# Mutating a minibinder against bacterial single-stranded DNA-binding protein

The target was a bacterial single-stranded DNA-binding protein.

Target sequence: MARSSANITVKGNNVIDVELRYANSGTAMLRLRLAVERWKRNGEDWEKTQTSFVNCQLWGDLAEQTSTIVQKGMRCQVEGRLEERSWEDATTGDTRYAMQVVADDVFIPVEDIESMVRVQRGDKSQAKPQQSSAPAASAPAGDPFDEELDF

Starting binder sequence: GDEDLLGALMALFAFPDVTNEEFGRVRDFLDRNADRYRAEAERAKNSYQLASILLRDYREAQQ

Predicted complex (target, then binder):
């Protein structure tokens, strides 16, 4: 049977502080929360009518690299897989649901960049040889996120 | 295990009413009570359930 997937692209502004964390395995973890705004024209002006928030979870080299570039307030695009988790609220007993995007890639709109310096691979290329090549093949498929366990 | 505790902290990011300041305080609370929450992890449905229990306990401790 073919496997199911829900792939999503989200463009928005990150509204939270960027905090890089590590699992015991050494795997980096990072969360972004993207605000996705809808606007409509109201006469000569623009009016915001809706804001949606999308939680994005980043792992490994992507998390480390993103943490050095993306800050609170910055616009970016995240591509990844959409997942839902459920649990019972410990206080109320109500069933709660959370949607999240497990990120495969992060992009910065070029119009938001005045200048950039490309990664240099000189003598330091020995330190991190695989980060530019590995993510597509292995990144979240066997990821360290424990929520993949069967419950 | 400790991976369960880190998973709960990651899940806590999905809670819409938790600010970055509160997150940091919950993390510190978890560190002080790690053995208890390792035990809780054995019974929790998933990391989100553990995060919910942790957040409740933290908030009750604040009075």
């Amino acid at each position: 049977m073919a496997r199911s997937s829900a792939n999503i692209t989200v463009k928005g502004n990150n509204v939270i502080d960027v905090e890089l964390r590590y699992a015991n395995s050494g795997t980096a973890m990072l969360r972004l929360r993207l605000a996705v705004e809808r606007w409509k024209r109201n006469g000569e002006d623009w009016e915001k009518t809706q804001t949606s928030f999308v939680n994005c979870q980043l792992w490994g080299d992507l998390a480390e690299q993103t943490s050095t570039i993306v800050q609170k307030g910055m616009r970016c695009q995240v591509e990844g897989r959409l997942e839902e988790r459920s649990w019972e609220d410990a206080t109320t007993g109500d069933t709660r649901y959370a949607m999240q995007v497990v990120a495969d890639d992060v992009f910065i709109p070029v119009e938001d960049i005045e200048s950039m310096v490309r990664v240099q691979r000189g003598d330091k290329s020995q330190a991190k040889p695989q980060q530019s090549s590995a993510p597509a093949a292995s990144a979240p498929a066997g990821d360290p996120f424990d929520e993949e366990l069967d419950f | 295990g400790d991976e369960d505790l880190l998973g709960a902290l990651m899940a806590l990011f999905a809670f819409p009413d938790v600010t970055n300041e509160e997150f940091g305080r919950v993390r510190d609370f978890l560190d002080r009570n790690a053995d208890r929450y390792r035990a809780e992890a054995e019974r929790a449905k998933n990391s989100y359930q553990l995060a919910s229990i942790l957040l409740r306990d933290y908030r009750e401790a604040q009075q």

Every structure and outcome below came from a computational prediction, and none was confirmed by experiment.

## 1. Tyr48 to Arg

The predicted verdict on Tyr48 to Arg in the binder was far worse binding. On helix 3, the tyrosine had rested against target Arg85, Trp87 and Ala98 and hydrogen-bonded to Gln100. The candidate could not be placed reliably, perhaps because it lost a ring and brought positive charge near Arg85. The starting sequence remained the working design.

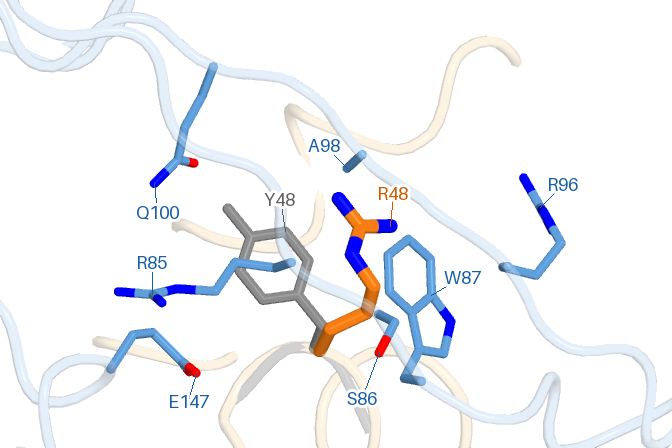
Tyr48 to Arg overlaid on the earlier pose, with the old side chain gray, the new one orange, and target residues including Arg85, Trp87 and Gln100 blue. These views use one predicted model apiece and draw its polar contacts as dashes; the discussion ignores those that don't recur across predictions.

## 2. Phe13 to Tyr, Pro16 to Thr, Tyr48 to Val

Per the model, binding after Phe13 to Tyr, Pro16 to Thr and Tyr48 to Val fell sharply. Binder Phe13 had lain against target Arg31, while Pro16 only grazed target Arg96. No dependable pose emerged. Losing the Tyr48 ring was a plausible cause, though the mutations were not separated.

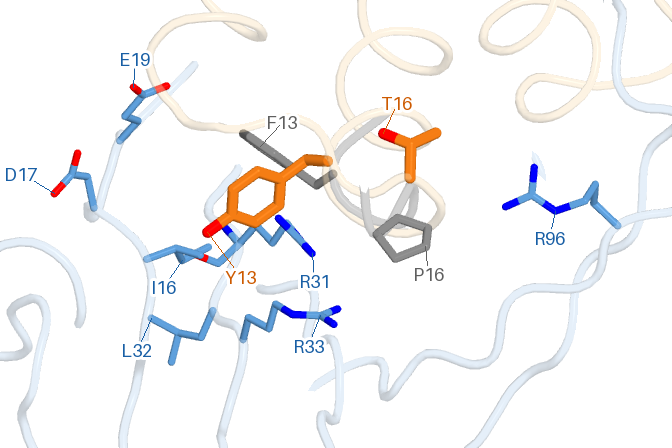
Phe13 to Tyr and Pro16 to Thr on the earlier pose, near target Arg31 and Arg96.

## 3. Ala14 to Gly, Phe15 to Leu, Phe23 to His

Together, Ala14 to Gly, Phe15 to Leu and Phe23 to His made predicted binding far worse. Binder Phe15 had leaned on target Trp87, whereas the other two scarcely reached the target. Glycine may have loosened helix 1, but the uncertain pose left the cause open.

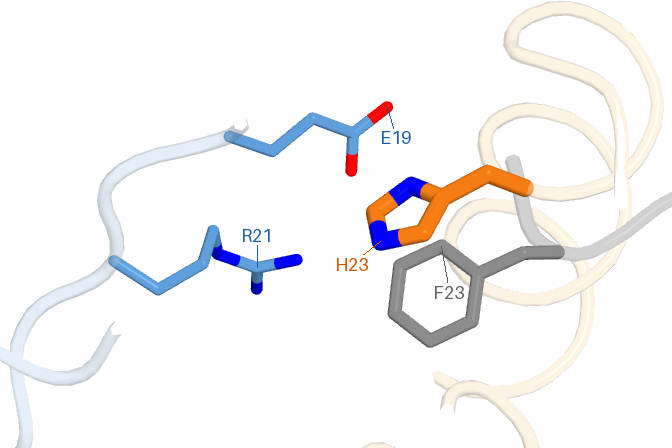
Phe23 to His on the earlier pose, near target Glu19 and Arg21.

## 4. Phe15 to Leu

For Phe15 to Leu alone, the computed verdict was roughly steady binding. The pose shifted, yet this loop residue still met target Trp87, suggesting that the contact did not require a ring. The working design stayed unchanged.

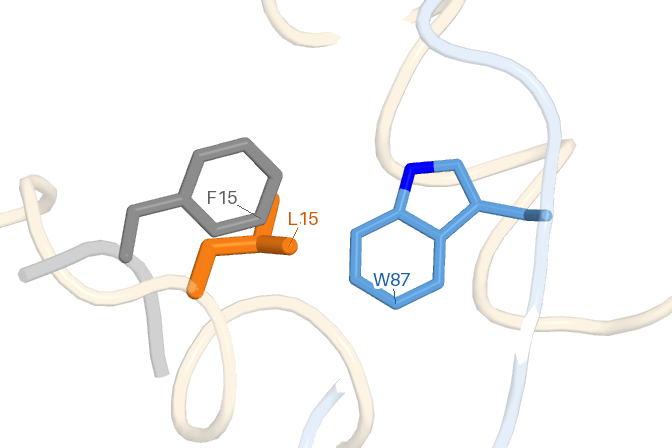
Phe15 to Leu beside target Trp87.

## 5. Asp2 to Lys, Ala14 to Leu, Gln49 to Asp

After Asp2 to Lys, Ala14 to Leu and Gln49 to Asp, modelled binding dropped steeply. Binder Asp2 and Ala14 had made only glancing contacts, but Gln49 had packed against target Trp87 and Glu88 and hydrogen-bonded to the latter's backbone. Without a trustworthy pose, crowding by leucine or repulsion between aspartate and Glu88 remained guesses.

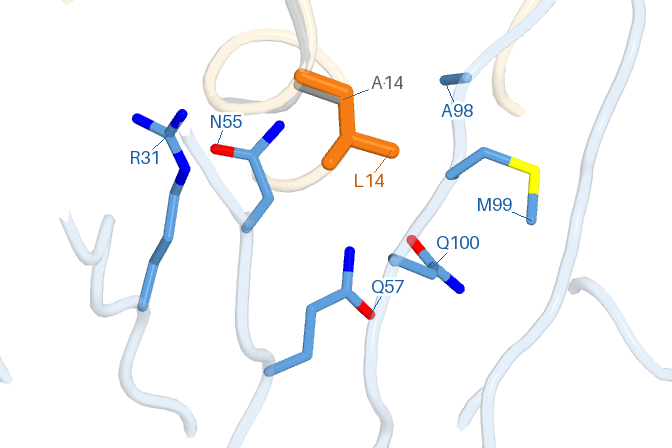
Ala14 to Leu on the earlier pose, near target Arg31 and Ala98.

## 6. Arg56 to Tyr

Arg56 to Tyr made the binder a worse predicted partner. The arginine had touched target Ala90 and hydrogen-bonded to its backbone. The new placement was uncertain, but a stiff ring may have been less able to reach that target loop.

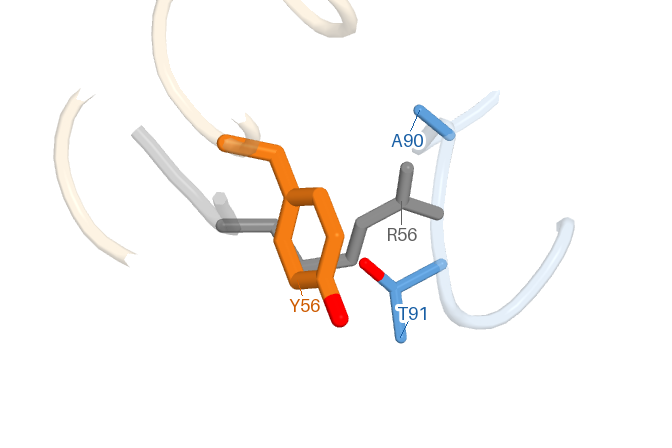
Arg56 to Tyr near target Ala90 and Thr91.

## 7. Arg27 to Lys

The verdict on Arg27 to Lys was little change in predicted binding. From helix 2, arginine had only brushed target Glu19, and lysine made no lasting contact, so little seemed at stake. The candidate was not adopted.

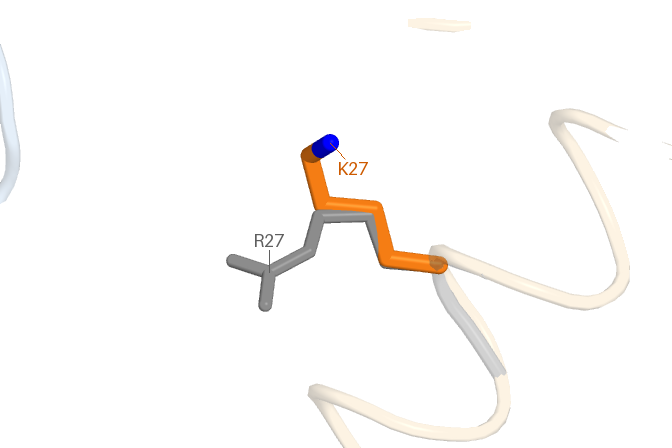
Arg27 to Lys on the new pose, with no target residue close enough to draw.

## 8. Arg56 to Asn

Per the model, Arg56 to Asn moved binding below that of the working design. No reliable pose was found. Asparagine can donate hydrogen bonds but is short, so both replacements suggested that arginine's long, flexible reach suited the backbone of target Ala90.

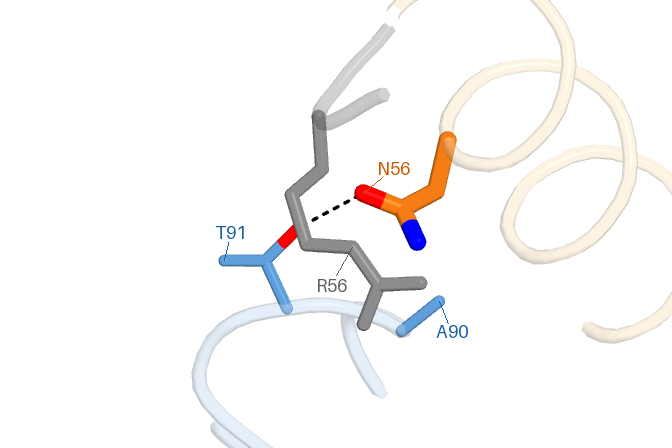
Arg56 to Asn near target Ala90 and Thr91.

## 9. Phe23 to Tyr, Gln49 to Leu

Phe23 to Tyr with Gln49 to Leu made expected binding far worse. Binder Phe23 had hardly met target Arg21, while leucine's side chain could not replace glutamine's hydrogen bond to target Glu88. With the pose unresolved, neither mutation could be singled out.

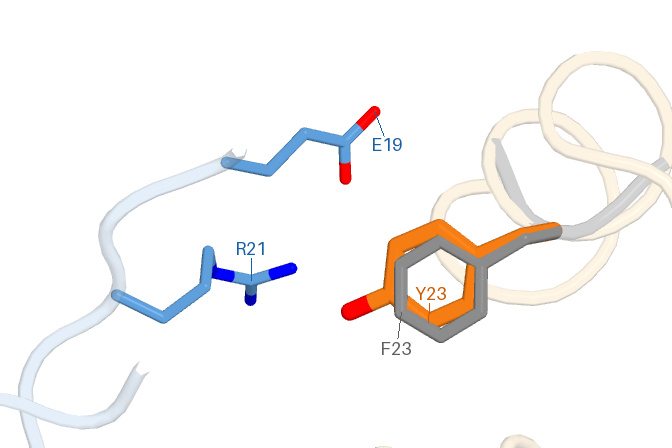
Phe23 to Tyr on the earlier pose, near target Glu19 and Arg21.

## 10. Met10 to Phe, Phe13 to Glu

The predicted verdict on Met10 to Phe with Phe13 to Glu was improved binding. On helix 1, Met10 had contacted target Met29, Gln57 and Trp59. In a shifted pose, Phe10 instead lay against target Arg31, the former partner of Phe13. Glu13 only skimmed target Ile16 and Arg33, and binder Glu3 gained contact with target Ala23.

Rings can pack well against arginine's flat, charged end, so Phe10 may have inherited that role, though neither mutation was tested alone. This candidate became the working design.

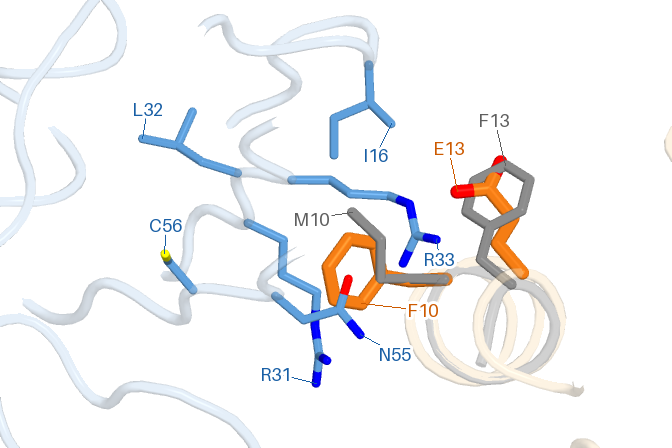
Met10 to Phe and Phe13 to Glu on the new pose, near target Ile16, Arg31 and Arg33.

## 11. Phe15 to Tyr

Modelled binding after Phe15 to Tyr moved neither clearly up nor down. Tyrosine kept the contact with target Trp87, reached Asp89 and Arg96, and hydrogen-bonded to Trp87 and Asp89. As the pose shifted, binder Ala14 and Ile53 gained contacts, while Gln49 lost its bond to target Glu88. The added contacts brought no evident benefit, and the mutation was dropped.

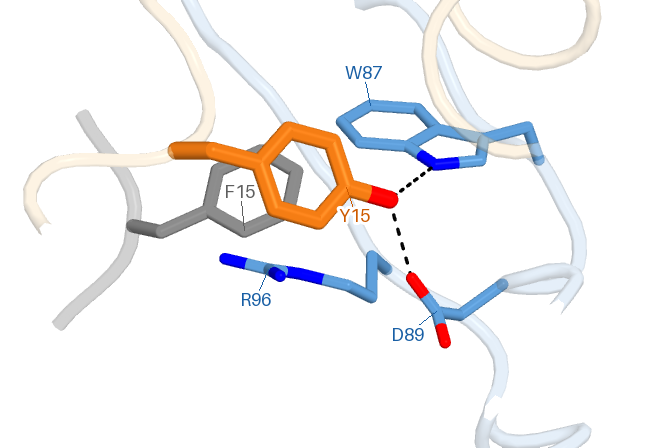
Phe15 to Tyr among target Trp87, Asp89 and Arg96.

## 12. Asp17 to Glu, Arg27 to Lys, Gln49 to His

Asp17 to Glu, Arg27 to Lys and Gln49 to His together made predicted binding better. Binder Asp17 had lacked a stable partner, but the longer glutamate formed a salt bridge with target Arg96, despite nearing the like-charged Asp89. Lys27 stayed off the interface. His49 kept contact with target Trp87 without the bond to Glu88, and binder Ser52 and Ile53 gained packing against target Asp89 and Ala90, respectively.

The salt bridge may have helped, but its contribution was not isolated. All three mutations entered the working design.

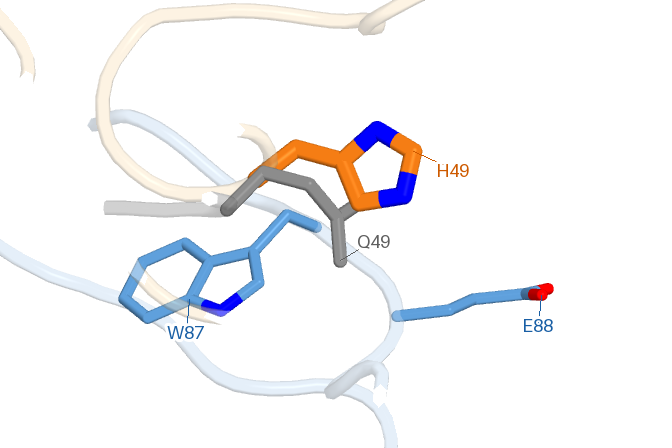
Gln49 to His beside target Trp87 and Glu88.

## 13. Phe10 to Tyr, Lys45 to Tyr

For Phe10 to Tyr with Lys45 to Tyr, the computed verdict was much weaker binding. Binder Phe10 had by then settled against target Met29, Arg31, Cys56 and Gln57, and Lys45 had hydrogen-bonded to target Ser86. The candidate had no convincing placement. Burying a hydroxyl or losing lysine's bond could have been responsible.

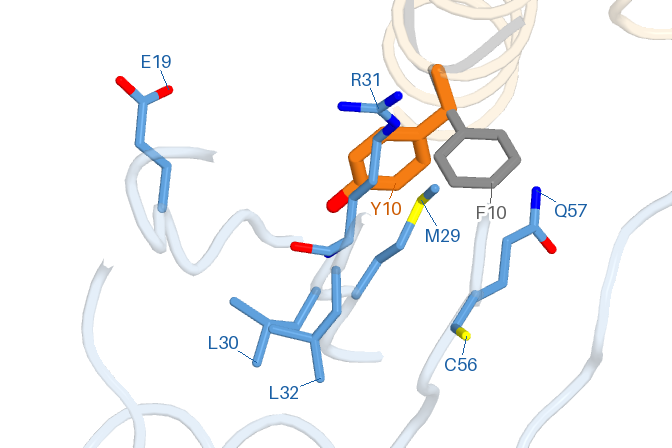
Phe10 to Tyr on the earlier pose, near target Met29, Arg31, Cys56 and Gln57.

## 14. Tyr48 to Gly

Per the model, Tyr48 to Gly sent binding far downward. The pose was unreliable, and glycine had no side chain to offer target Arg85, Trp87, Ala98 or Gln100. Like the arginine and valine candidates, this one pointed to a need for tyrosine's ring, and perhaps its hydroxyl.

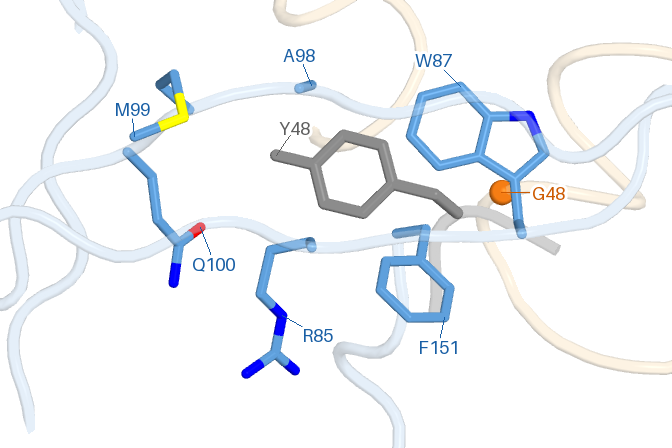
Tyr48 to Gly near target Arg85, Trp87, Ala98 and Gln100.

## 15. Phe10 to Asp

Phe10 to Asp made the binder a far poorer predicted partner. Aspartate traded the ring's packing for a salt bridge with target Arg21. Binder Arg56 regained its bond to target Ala90, but binder Asp2, Glu3 and Leu6 lost contacts with target Asn24, Ser25 and Met29, respectively. The ring apparently helped seat the start of helix 1.

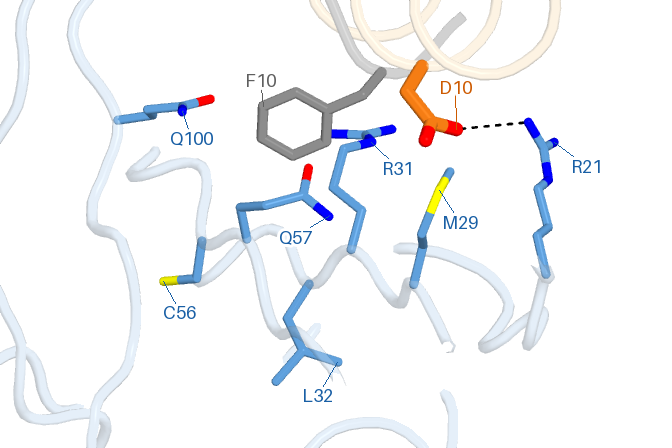
Phe10 to Asp near target Arg21, Met29 and Arg31.

## 16. Phe10 to Leu

The modelled verdict on Phe10 to Leu was greatly worsened binding. Leucine met target Ile16 and Arg31 in a shifted pose, and binder Asp2, Glu3 and Leu6 lost the same contacts as with aspartate. Hydrophobicity alone seemed insufficient, and Phe10 stayed.

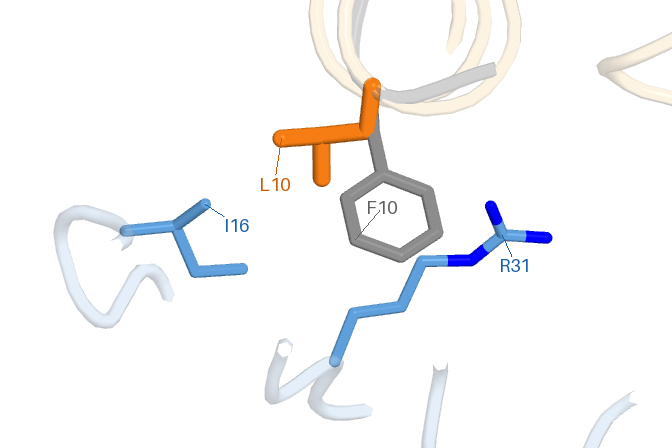
Phe10 to Leu on the new pose, near target Ile16 and Arg31.

## 17. Phe15 to Leu

Relative to the working design, predicted binding after Phe15 to Leu rose sharply. Leucine rested on target Trp87 as phenylalanine had, and binder Leu6 gained contact with target Trp59. These contacts did not fully explain so large a gain. The same mutation had been about neutral in candidate 4, so its value apparently depended on the mutations adopted since. It was kept.

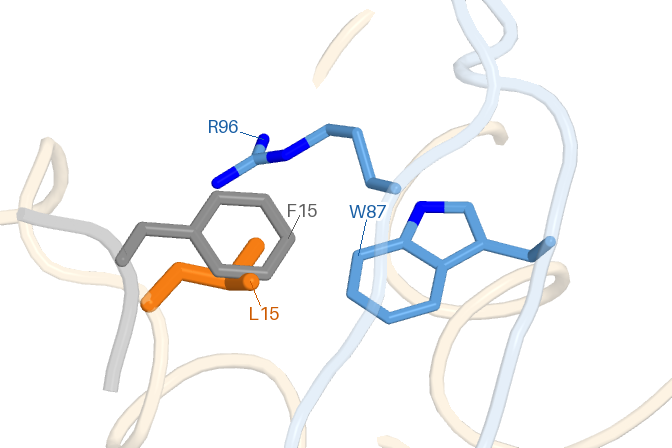
Phe15 to Leu near target Trp87 and Arg96.

## What the predictions favored

Candidate 17 was the best overall, with far better predicted binding than the start. It carried Met10 to Phe, Phe13 to Glu, Phe15 to Leu, Asp17 to Glu, Arg27 to Lys and Gln49 to His, and its interface was modelled with confidence.

Final binder sequence: GDEDLLGALFALEALPEVTNEEFGRVKDFLDRNADRYRAEAERAKNSYHLASILLRDYREAQQ

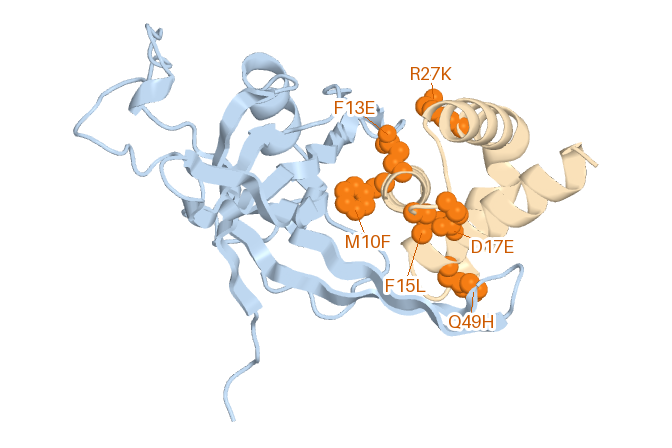
The final complex, with the target pale blue, the binder pale orange and side chains that differ from the start as orange spheres.

The predictions favored two aromatic anchors against the target's strands: binder Phe10 on the patch around target Met29, Arg31 and Gln57, and binder Tyr48 against target Arg85, Trp87 and Ala98, with a hydrogen bond to Gln100. Binder Leu15 and His49 also met target Trp87, with leucine preferred only in the later background.

The best design paired acidic side chains with target arginines, Glu13 with Arg21 and Arg31, and Glu17 with Arg96, though neither mutation was tested alone. Binder Asp2, Glu3 and Leu6 held the region around target Ala23, and the long Arg56 reached target Ala90.

The predictions argued against replacing Tyr48, putting leucine or aspartate at binder position 10, or exchanging Arg56 for tyrosine or asparagine. Above all, they favored preserving aromatic packing at both anchors.